Side-chain swaps in a minibinder modelled against NosL

A tyrosine flanked by leucines on a helix near the C-terminus marked the site examined here on NosL, the nitrous oxide reductase accessory protein of Azovibrio restrictus. A helical minibinder of 66 residues was altered in successive rounds, each applying swaps chosen by a script to the best design so far, termed the working design. Every structure described, and every gain, loss or lack of change, was estimated by computation rather than measured.

Target sequence: MQRRLILKTGLAGLALAGSGGLGAATQDCGSSLREDPNPLEGELEKYPRCAHCGMDRRKFHYSRALVRYQGNLVEGTCSIHCLAVSLVKNLGKEAQALHIADYGSPAEPRPLAEATRASFIVGGEFPRVMSKRPKTAFADPELARQAQADKGGELVSYDQALLAAYTDLAEAPKTRRERRREQQPGS

Starting binder sequence: GDYDFDFFRGFSPEMREAFKDLIERFKEELKKTDSKDSKSFSKEMTKSIAQFLAQNWDSAEDDEDD

In silico complex, binder last:
């Protein structure tokens, strides 16, 4: 028998909606955030690993994302997959800058571009990162169209790519931990 | 596989299905959304997903040592 009520004593929803005059304390569910007013300077040296899955962002430079929240709170991710996770875990903070690697650039490491203005390809013959369905970003929409013609996939907006990431999160196969938990009797 | 990330830690199968239903709702809303207002859609989607997680996280079984 799981003890949900005991674990709930931290009280979801007791961010205390202003009754009683408590100072609003931000719950720090995203302890990986780091205050950094200049996150693009030496970005891969400062954020070498994905904040959520631990993947090497230098190795996966071509898919990486970087997000700056209000208060100059920053974290890096390996892909839009973990960017999607970051956005929900940090909802109490406004995302003020969203960067994604420009896969269409020949540079190594690929430069970061503004994610909300990028064109994405979902699927196709692109490297998979954290998801069976790649989501590959392009700063230049003409390069995105050429890449789609060459390697397939569906050309989509940032919003569609982000929704696809949440879709894939929802449909992900069970982990080894989930399978072991289902096989263990409740005690 | 290679990346043992558990986004749905503690979710029951029923809660995973409820999350899928929420995502399907946003898919339908995106078909109706004007492309010029994409920042508003992304913020609304992220807000709804996080609220779902916060509400269902309290009812989901946490990782107890057995």
């Amino acid at each position: 028998m799981q003890r949900r009520l005991i674990l709930k004593t931290g009280l979801a929803g007791l961010a205390l909606a202003g009754s009683g005059g408590l100072g609003a304390a931000t719950q720090d569910c995203g302890s990986s955030l780091r205050e950094d007013p200049n996150p693009l300077e030496g970005e891969l040296e400062k954020y070498p690993r994905c904040a959520h899955c631990g993947m090497d962002r230098r190795k996966f430079h071509y898919s990486r994302a970087l997000v700056r929240y209000q208060g100059n709170l920053v974290e890096g991710t390996c892909s839009i997959h973990c960017l999607a996770v970051s956005l929900v875990k940090n909802l109490g903070k406004e995302a003020q800058a969203l960067h994604i690697a420009d896969y269409g650039s020949p540079a190594e490491p690929r430069p970061l571009a503004e994610a909300t203005r990028a064109s994405f390809i979902v699927g196709g013959e692109f490297p998979r990162v954290m998801s069976k369905r790649p989501k590959t970003a392009f700063a230049d929409p003409e390069l995105a169209r050429q890449a789609q013609a060459d390697k397939g996939g569906e050309l989509v907006s940032y919003d569609q790519a982000l929704l696809a990431a949440y879709t894939d999160l929802a449909e992900a196969p069970k982990t080894r931990r989930e399978r072991r938990r289902e096989q263990q009797p409740g005690s | 596989g290679d990346y043992d990330f558990d986004f749905f830690r503690g979710f029951s199968p029923e809660m995973r299905e409820a999350f899928k239903d929420l995502i399907e709702r946003f898919k339908e809303e995106l078909k109706k959304t004007d492309s010029k207002d994409s920042k508003s859609f992304s913020k609304e989607m992220t807000k709804s997903i996080a609220q779902f997680l916060a509400q269902n996280w309290d009812s989901a079984e946490d990782d107890e040592d057995d």

In the starting model, the binder's Ile23, Met45 and Ile49 gathered around that tyrosine, Tyr166. Binder helix 2 followed the target helix from Asp159 to Ala170, helix 3 reached across to the target's Leu87, Val88 and Leu91, and helix 1 laid aromatic rings against its Val85, Met130 and Leu169.

Round 1 made the swap Thr46→Ile in binder helix 3, where the threonine rested on the target's Leu87 and Val88. The modelled interaction was essentially unchanged, and the swap was not kept. In a shifted pose, isoleucine touched target Leu87 and Leu162, while binder Tyr3 left target Met130 and binder Lys43 lost its salt bridge to target Glu94. These losses may have offset any benefit of the more hydrophobic side chain.

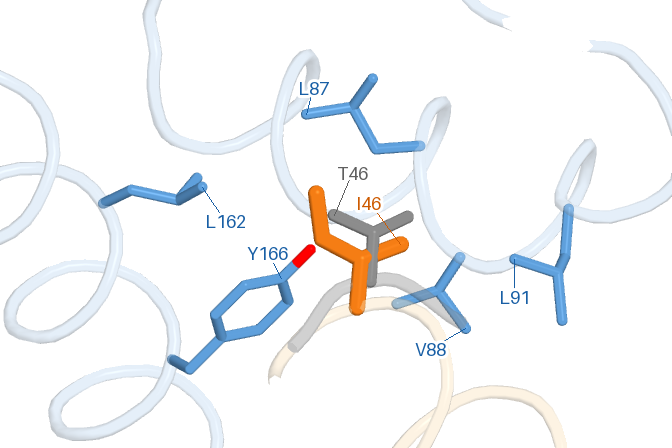
Thr46→Ile, with the old side chain in gray, the new one in orange and target residues Leu87, Val88, Leu91, Leu162 and Tyr166 in blue. Only one of the repeated predictions is pictured each time, with dashes for its possible hydrogen bonds; the discussion ignores those that don't recur across predictions.

Round 2 introduced Phe5→Glu/Phe8→Ala into helix 1. Phe5 had sat among the target's His52, Cys53, Val85 and Met130, and Phe8 against its Leu169 and Ala170. The pair weakened the modelled interaction and was discarded. The binder moved, with Glu5 forming a salt bridge to target Arg176 and Ala8 only grazing target Pro173. An ion pair was probably poor compensation for the lost aromatic packing, although this round could not separate the two swaps.

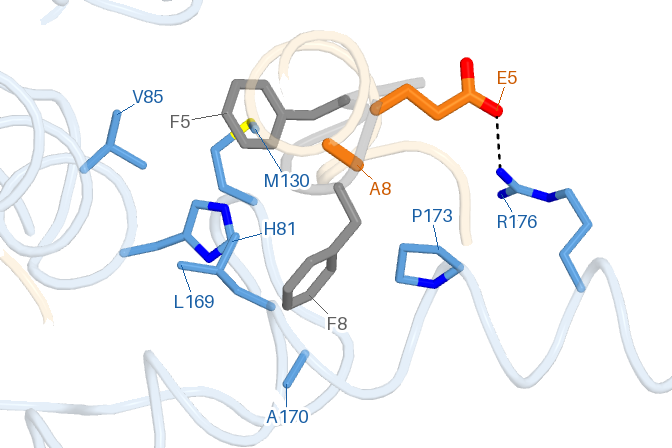
Phe5→Glu/Phe8→Ala beside target residues including Val85, Met130, Leu169 and Arg176.

In round 3, Asp6→Thr replaced a helix 1 residue in marginal contact with the target's Thr175 and Arg177. The modelled interaction became weaker, so aspartate stayed. The variant could not be placed reliably on the target, leaving no contacts to explain the result. One possibility is that the negative charge had stabilized the beginning of the helix or complemented the nearby arginine.

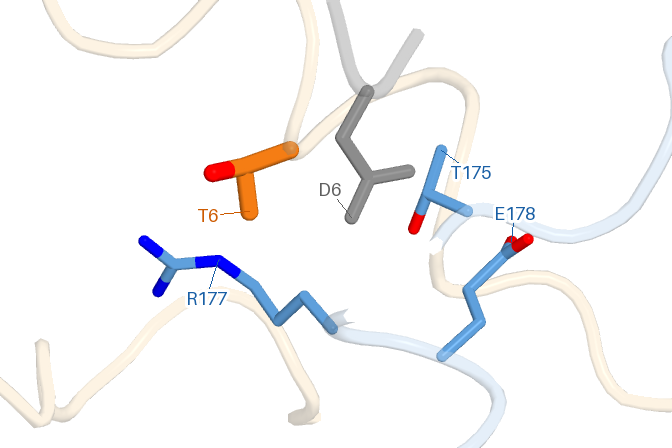
Asp6→Thr, with the variant superimposed on the earlier pose near target Thr175, Arg177 and Glu178.

Round 4 combined Ile23→Leu/Leu30→Trp in helix 2. Ile23 had touched the target's Tyr166 and Thr167, and Leu30 its Asp159, Gln160 and Leu163. A weaker modelled interaction followed, and the starting design remained in place. No dependable arrangement of the complex emerged. The bulky tryptophan may have been hard to accommodate, but the loss could not yet be assigned to either swap.

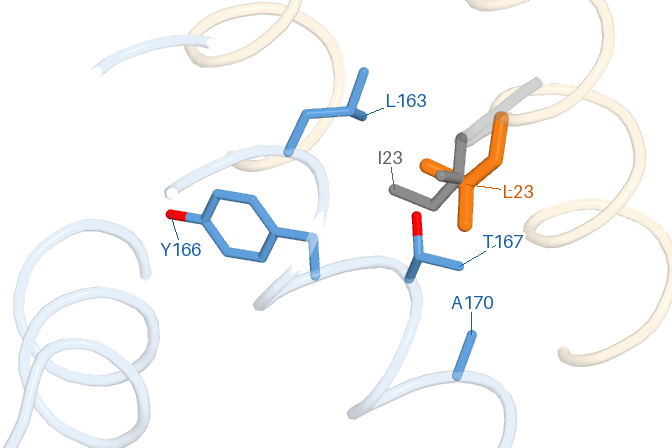
The Ile23→Leu swap of round 4 with target Leu163, Tyr166, Thr167 and Ala170.

Round 5 tested Phe19→Tyr/Ile23→Leu, also in helix 2, where Phe19 lay on target Ala170 and Ile23 on target Tyr166 and Thr167. The modelled interaction grew stronger, and this variant became the working design. Tyr19 retained the Ala170 contact and added a hydrogen bond to the backbone of Tyr166, while Leu23 kept the isoleucine's partners and also reached target Leu163.

As the pose adjusted, binder Thr46 gained packing and a hydrogen bond with Tyr166, whereas binder Arg16, Lys20 and Lys27 lost contacts with target Ala172, Ala170 and Thr167, respectively. A closer fit around Tyr166 plausibly outweighed these losses, though neither swap could be credited alone.

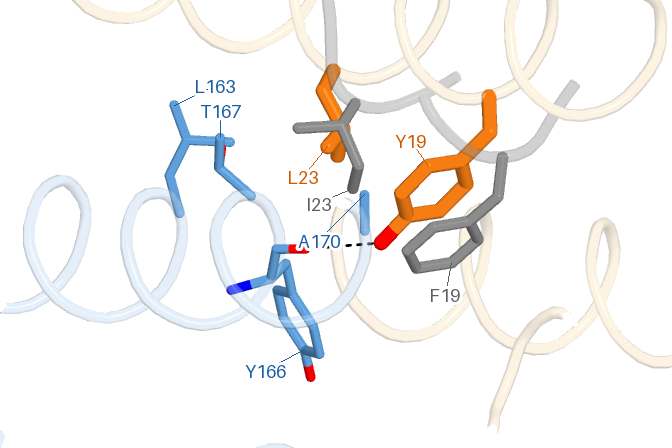
Phe19→Tyr/Ile23→Leu alongside target Leu163, Tyr166, Thr167 and Ala170.

Round 6 applied Leu23→Ile/Ile49→Ala. Leu23 had spanned the target's Leu163, Tyr166 and Thr167, and Ile49 had met Tyr166 from helix 3. The modelled interaction weakened, and both swaps were dropped. The pose was too uncertain for new contacts to be read. Shortening residue 49 while restoring a β-branched side chain at 23 may have loosened the hydrophobic enclosure of the tyrosine.

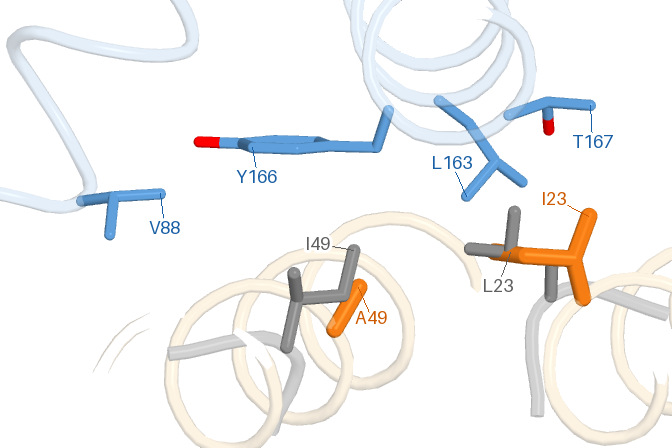
Leu23→Ile/Ile49→Ala with target Val88, Leu163, Tyr166 and Thr167.

Phe8→Ala was tried alone in round 7, removing the helix 1 ring that lay against target Leu169 and Ala170. The strength of the modelled interaction hardly moved, and the working design kept phenylalanine. In the altered pose, alanine merely brushed the same two residues. The ring thus appeared dispensable, which pointed to Phe5→Glu as the likelier cause of the loss in round 2, albeit in a different background.

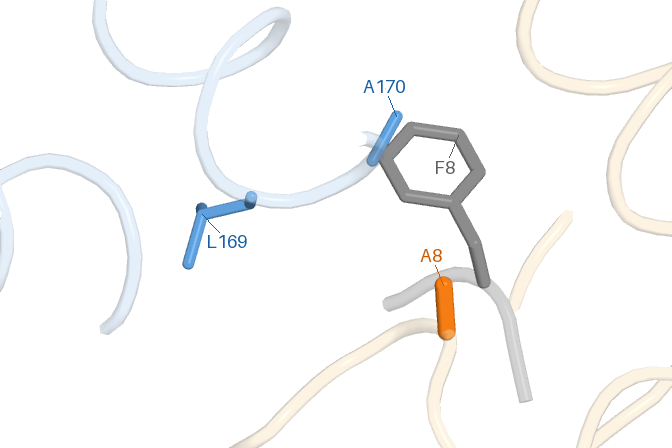
Phe8→Ala next to target Leu169 and Ala170.

Round 8 brought Asp4→Ile to helix 1, where the aspartate formed a salt bridge with target Arg176. The modelled interaction became much stronger, and the swap was carried forward. Isoleucine settled against the target's Val85 and Lys89. In the accompanying rearrangement, binder Phe5 gained contacts with target His52, Cys82 and Met130, while binder Phe7 withdrew from target Val85, Val88 and Leu169. A branched hydrocarbon suits both valine and the aliphatic stem of lysine, and it probably helped to seat helix 1 with Phe5 better enclosed.

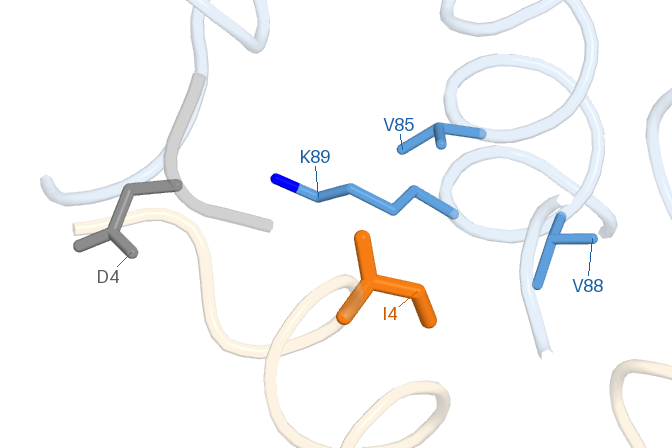
Asp4→Ile, with the previous binder superimposed on the new pose beside target Val85, Val88 and Lys89.

Round 9 paired Phe5→Tyr/Ile49→Lys. Phe5 was by then surrounded by the target's His52, Cys82, Val85, Met130 and Leu169, and Ile49 still leaned on its Tyr166. The result was a far weaker modelled interaction, and the pair was rejected. No trustworthy pose was obtained. Burying a hydroxyl or a charge without a partner is costly, so either swap, or both, could have disrupted a largely nonpolar contact.

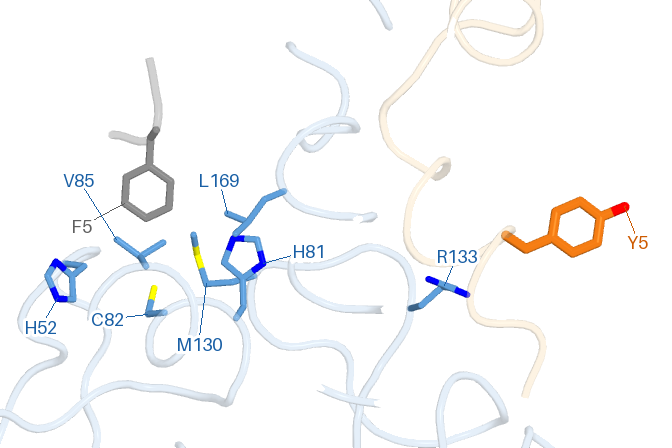
Phe5→Tyr, with the variant overlaid on the earlier pose among target residues including His52, Cys82, Val85, Met130 and Leu169.

In round 10, Leu30→Trp was made by itself at the helix 2 position adjoining target Asp159 and Gln160. It weakened the modelled interaction sharply, and leucine was retained. Tryptophan touched the same two residues in a shifted pose, so the contacts alone did not account for the loss. The large indole may have displaced the binder without finding new surface, and it could also have caused the decline in round 4.

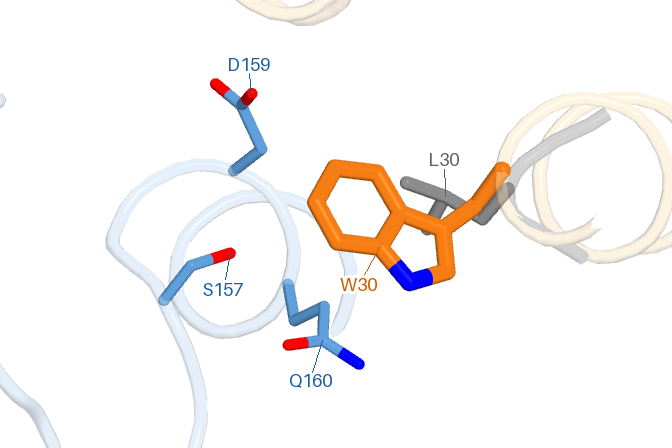
Leu30→Trp, with the previous binder overlaid on the new pose near target Ser157, Asp159 and Gln160.

Round 11 examined Asp58→Tyr at a helix 3 position with no consistent partner on the target. The modelled interaction stayed about as strong as before, and the working design was left alone. Although the pose moved, tyrosine likewise found no lasting contact, suggesting that this position lay outside the interface.

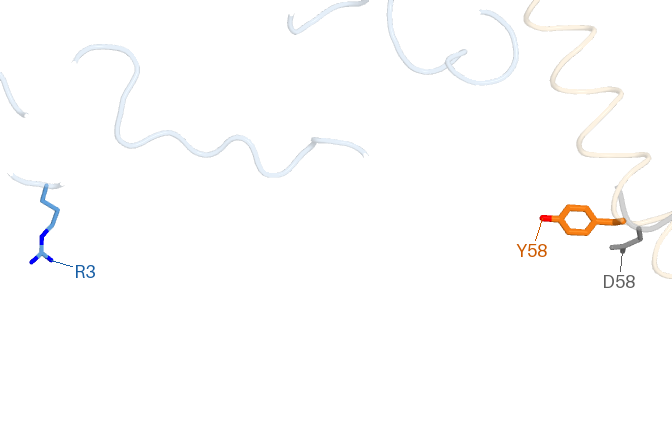
Asp58→Tyr shown with target Arg3.

Round 12 made the swap Phe7→Leu in helix 1, where the ring no longer had a stable contact with the target. This strengthened the modelled interaction, and leucine entered the working design. It made no persistent contact either, so direct packing did not explain the gain. The pose did change, and a smaller residue with a higher helical propensity may have helped helix 1 to settle.

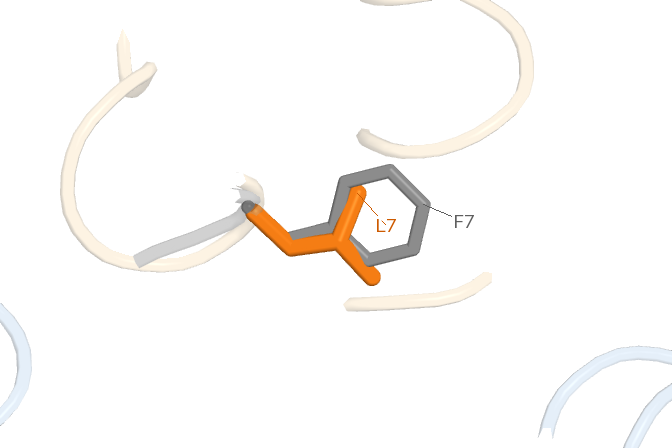
Phe7→Leu, with the previous binder superimposed on the new pose and no target residue near enough to be drawn.

Round 13 introduced Ala54→Gly into helix 3, removing a methyl group that touched target Leu22. The modelled interaction came out weaker, and alanine was kept. Glycine held no regular contact, and as the binder shifted, its Phe5 lost target Cys82 and its Phe11 lost target Ala170. Both the missing methyl group and the tendency of glycine to loosen helices may have contributed.

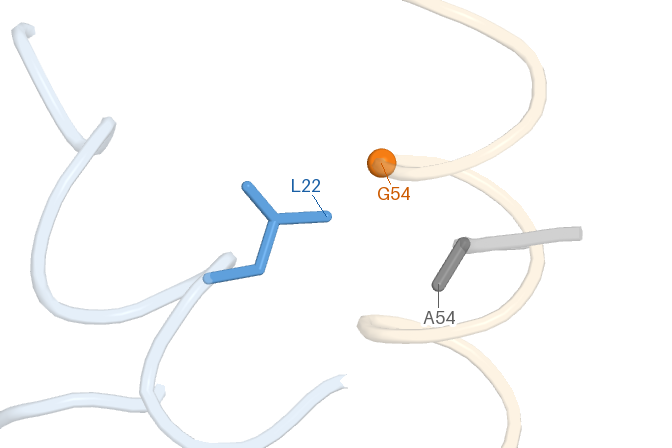
Ala54→Gly beside target Leu22.

Round 14 tested Phe5→Glu/Arg9→Asp in helix 1. Phe5 had occupied a pocket formed by the target's His52, Cys53, Cys82, Val85, Met130 and Leu169, while Arg9 only skimmed its Glu171, Ala172 and Pro173. The modelled interaction lost strength, and neither swap was adopted.

In the new pose, Glu5 made a hydrogen bond to target His52 and a salt bridge to target Arg176, and Asp9 lay against target Arg177. Binder Ile4 gained target Val88, while binder Phe11 lost target Ala170. As in round 2, new polar contacts seemed unable to replace the ring's packing, although a contribution from Asp9 could not be excluded.

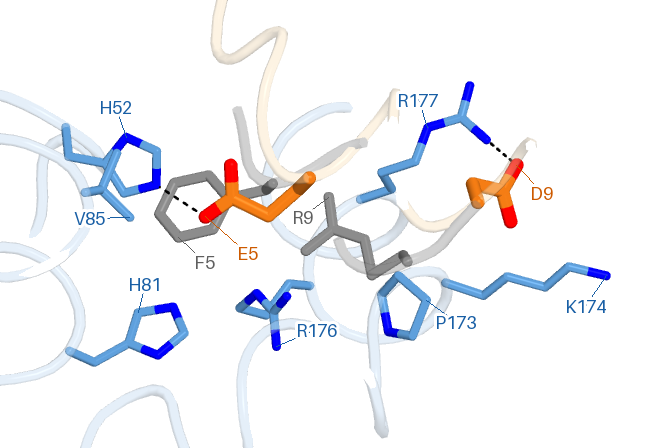
Phe5→Glu/Arg9→Asp with target residues including His52, Val85, Arg176 and Arg177.

In round 15, Ala54→Glu replaced the helix 3 alanine that rested on target Leu22. No appreciable change in the modelled interaction resulted, and the swap was set aside. With the pose shifted, glutamate made only glancing contact with target Ala12 and Leu16. Since both glutamate and glycine gave up Leu22, the loss in round 13 more likely reflected backbone flexibility than that particular contact.

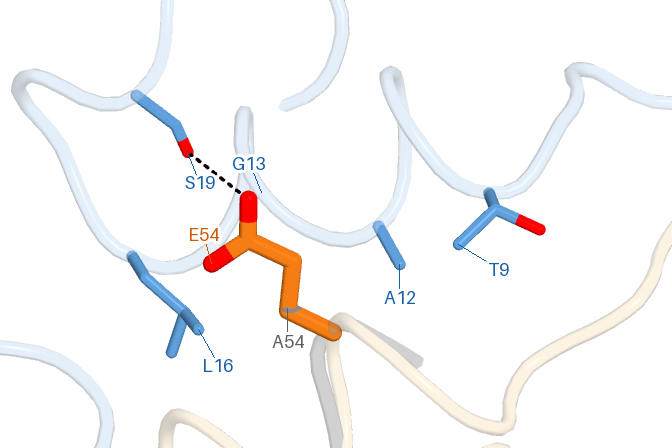
Ala54→Glu, with the previous binder overlaid on the new pose near target residues including Ala12, Leu16 and Ser19.

Round 16 combined Phe5→Glu/Leu30→Trp, altering the ring in the pocket around target Val85 and Met130 and the leucine beside target Asp159 and Gln160. The modelled interaction was weaker, and the working design stood. The binder shifted so that Glu5 formed a hydrogen bond to target His81, Trp30 touched target Ser157, Asp159 and Gln160, and Ile4 picked up target Val88. The vacated pocket and the added bulk were both plausible causes. The decline was milder than for Leu30→Trp alone in an earlier working design, however, suggesting that the effects did not simply add.

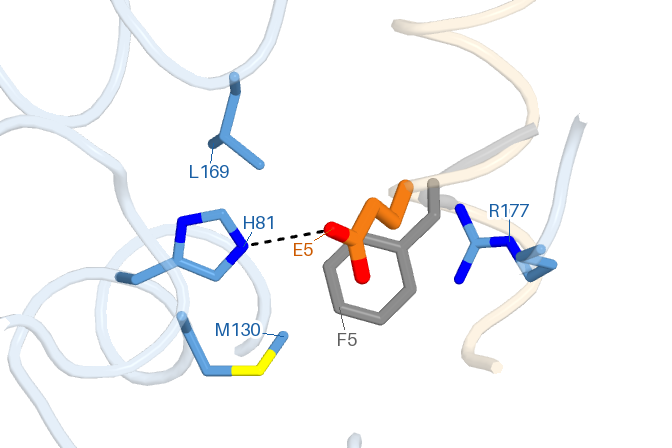
Phe5→Glu, with the previous binder superimposed on the new pose among target His81, Met130, Leu169 and Arg177.

The best design overall was that of round 12, carrying Asp4→Ile/Phe7→Leu/Phe19→Tyr/Ile23→Leu. Its modelled interaction was much stronger than that of the starting design, and its interface was predicted with confidence.

Final binder sequence: GDYIFDLFRGFSPEMREAYKDLLERFKEELKKTDSKDSKSFSKEMTKSIAQFLAQNWDSAEDDEDD

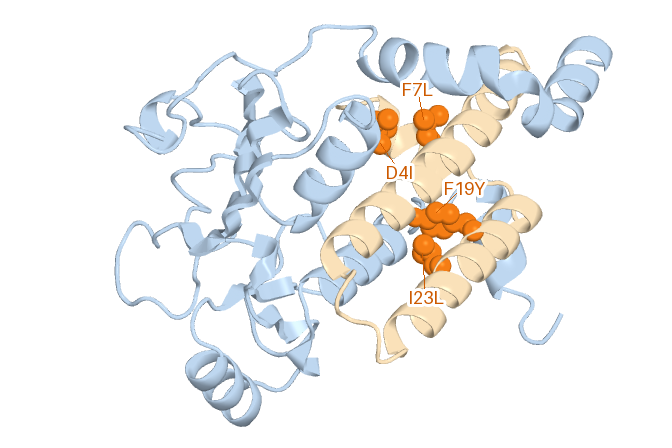
The whole final complex, with the target in pale blue, the binder in pale orange and the side chains that differ from the start as orange spheres.

Taken together, the predictions favored a binder covering two largely hydrophobic areas of NosL. Around target Tyr166, they favored nonpolar side chains at binder positions 23, 45 and 49, supported by hydrogen bonds from Tyr19 and Thr46, with Tyr19 and Leu23 having helped as a pair. Around target Val85, they favored isoleucine over aspartate at binder position 4, next to a phenylalanine at 5 that reached toward target His52 and Met130. Leucine was preferred to a larger aromatic residue at binder positions 7 and 30, whereas the swaps to alanine at 8, isoleucine at 46, glutamate at 54 and tyrosine at 58 made little difference.

The predictions argued against tryptophan at binder position 30, glycine at 54 and threonine in place of Asp6. They also disfavored every variant with a more polar residue at 5 or a small or charged one at 49, although those swaps were only ever tested in combination with others.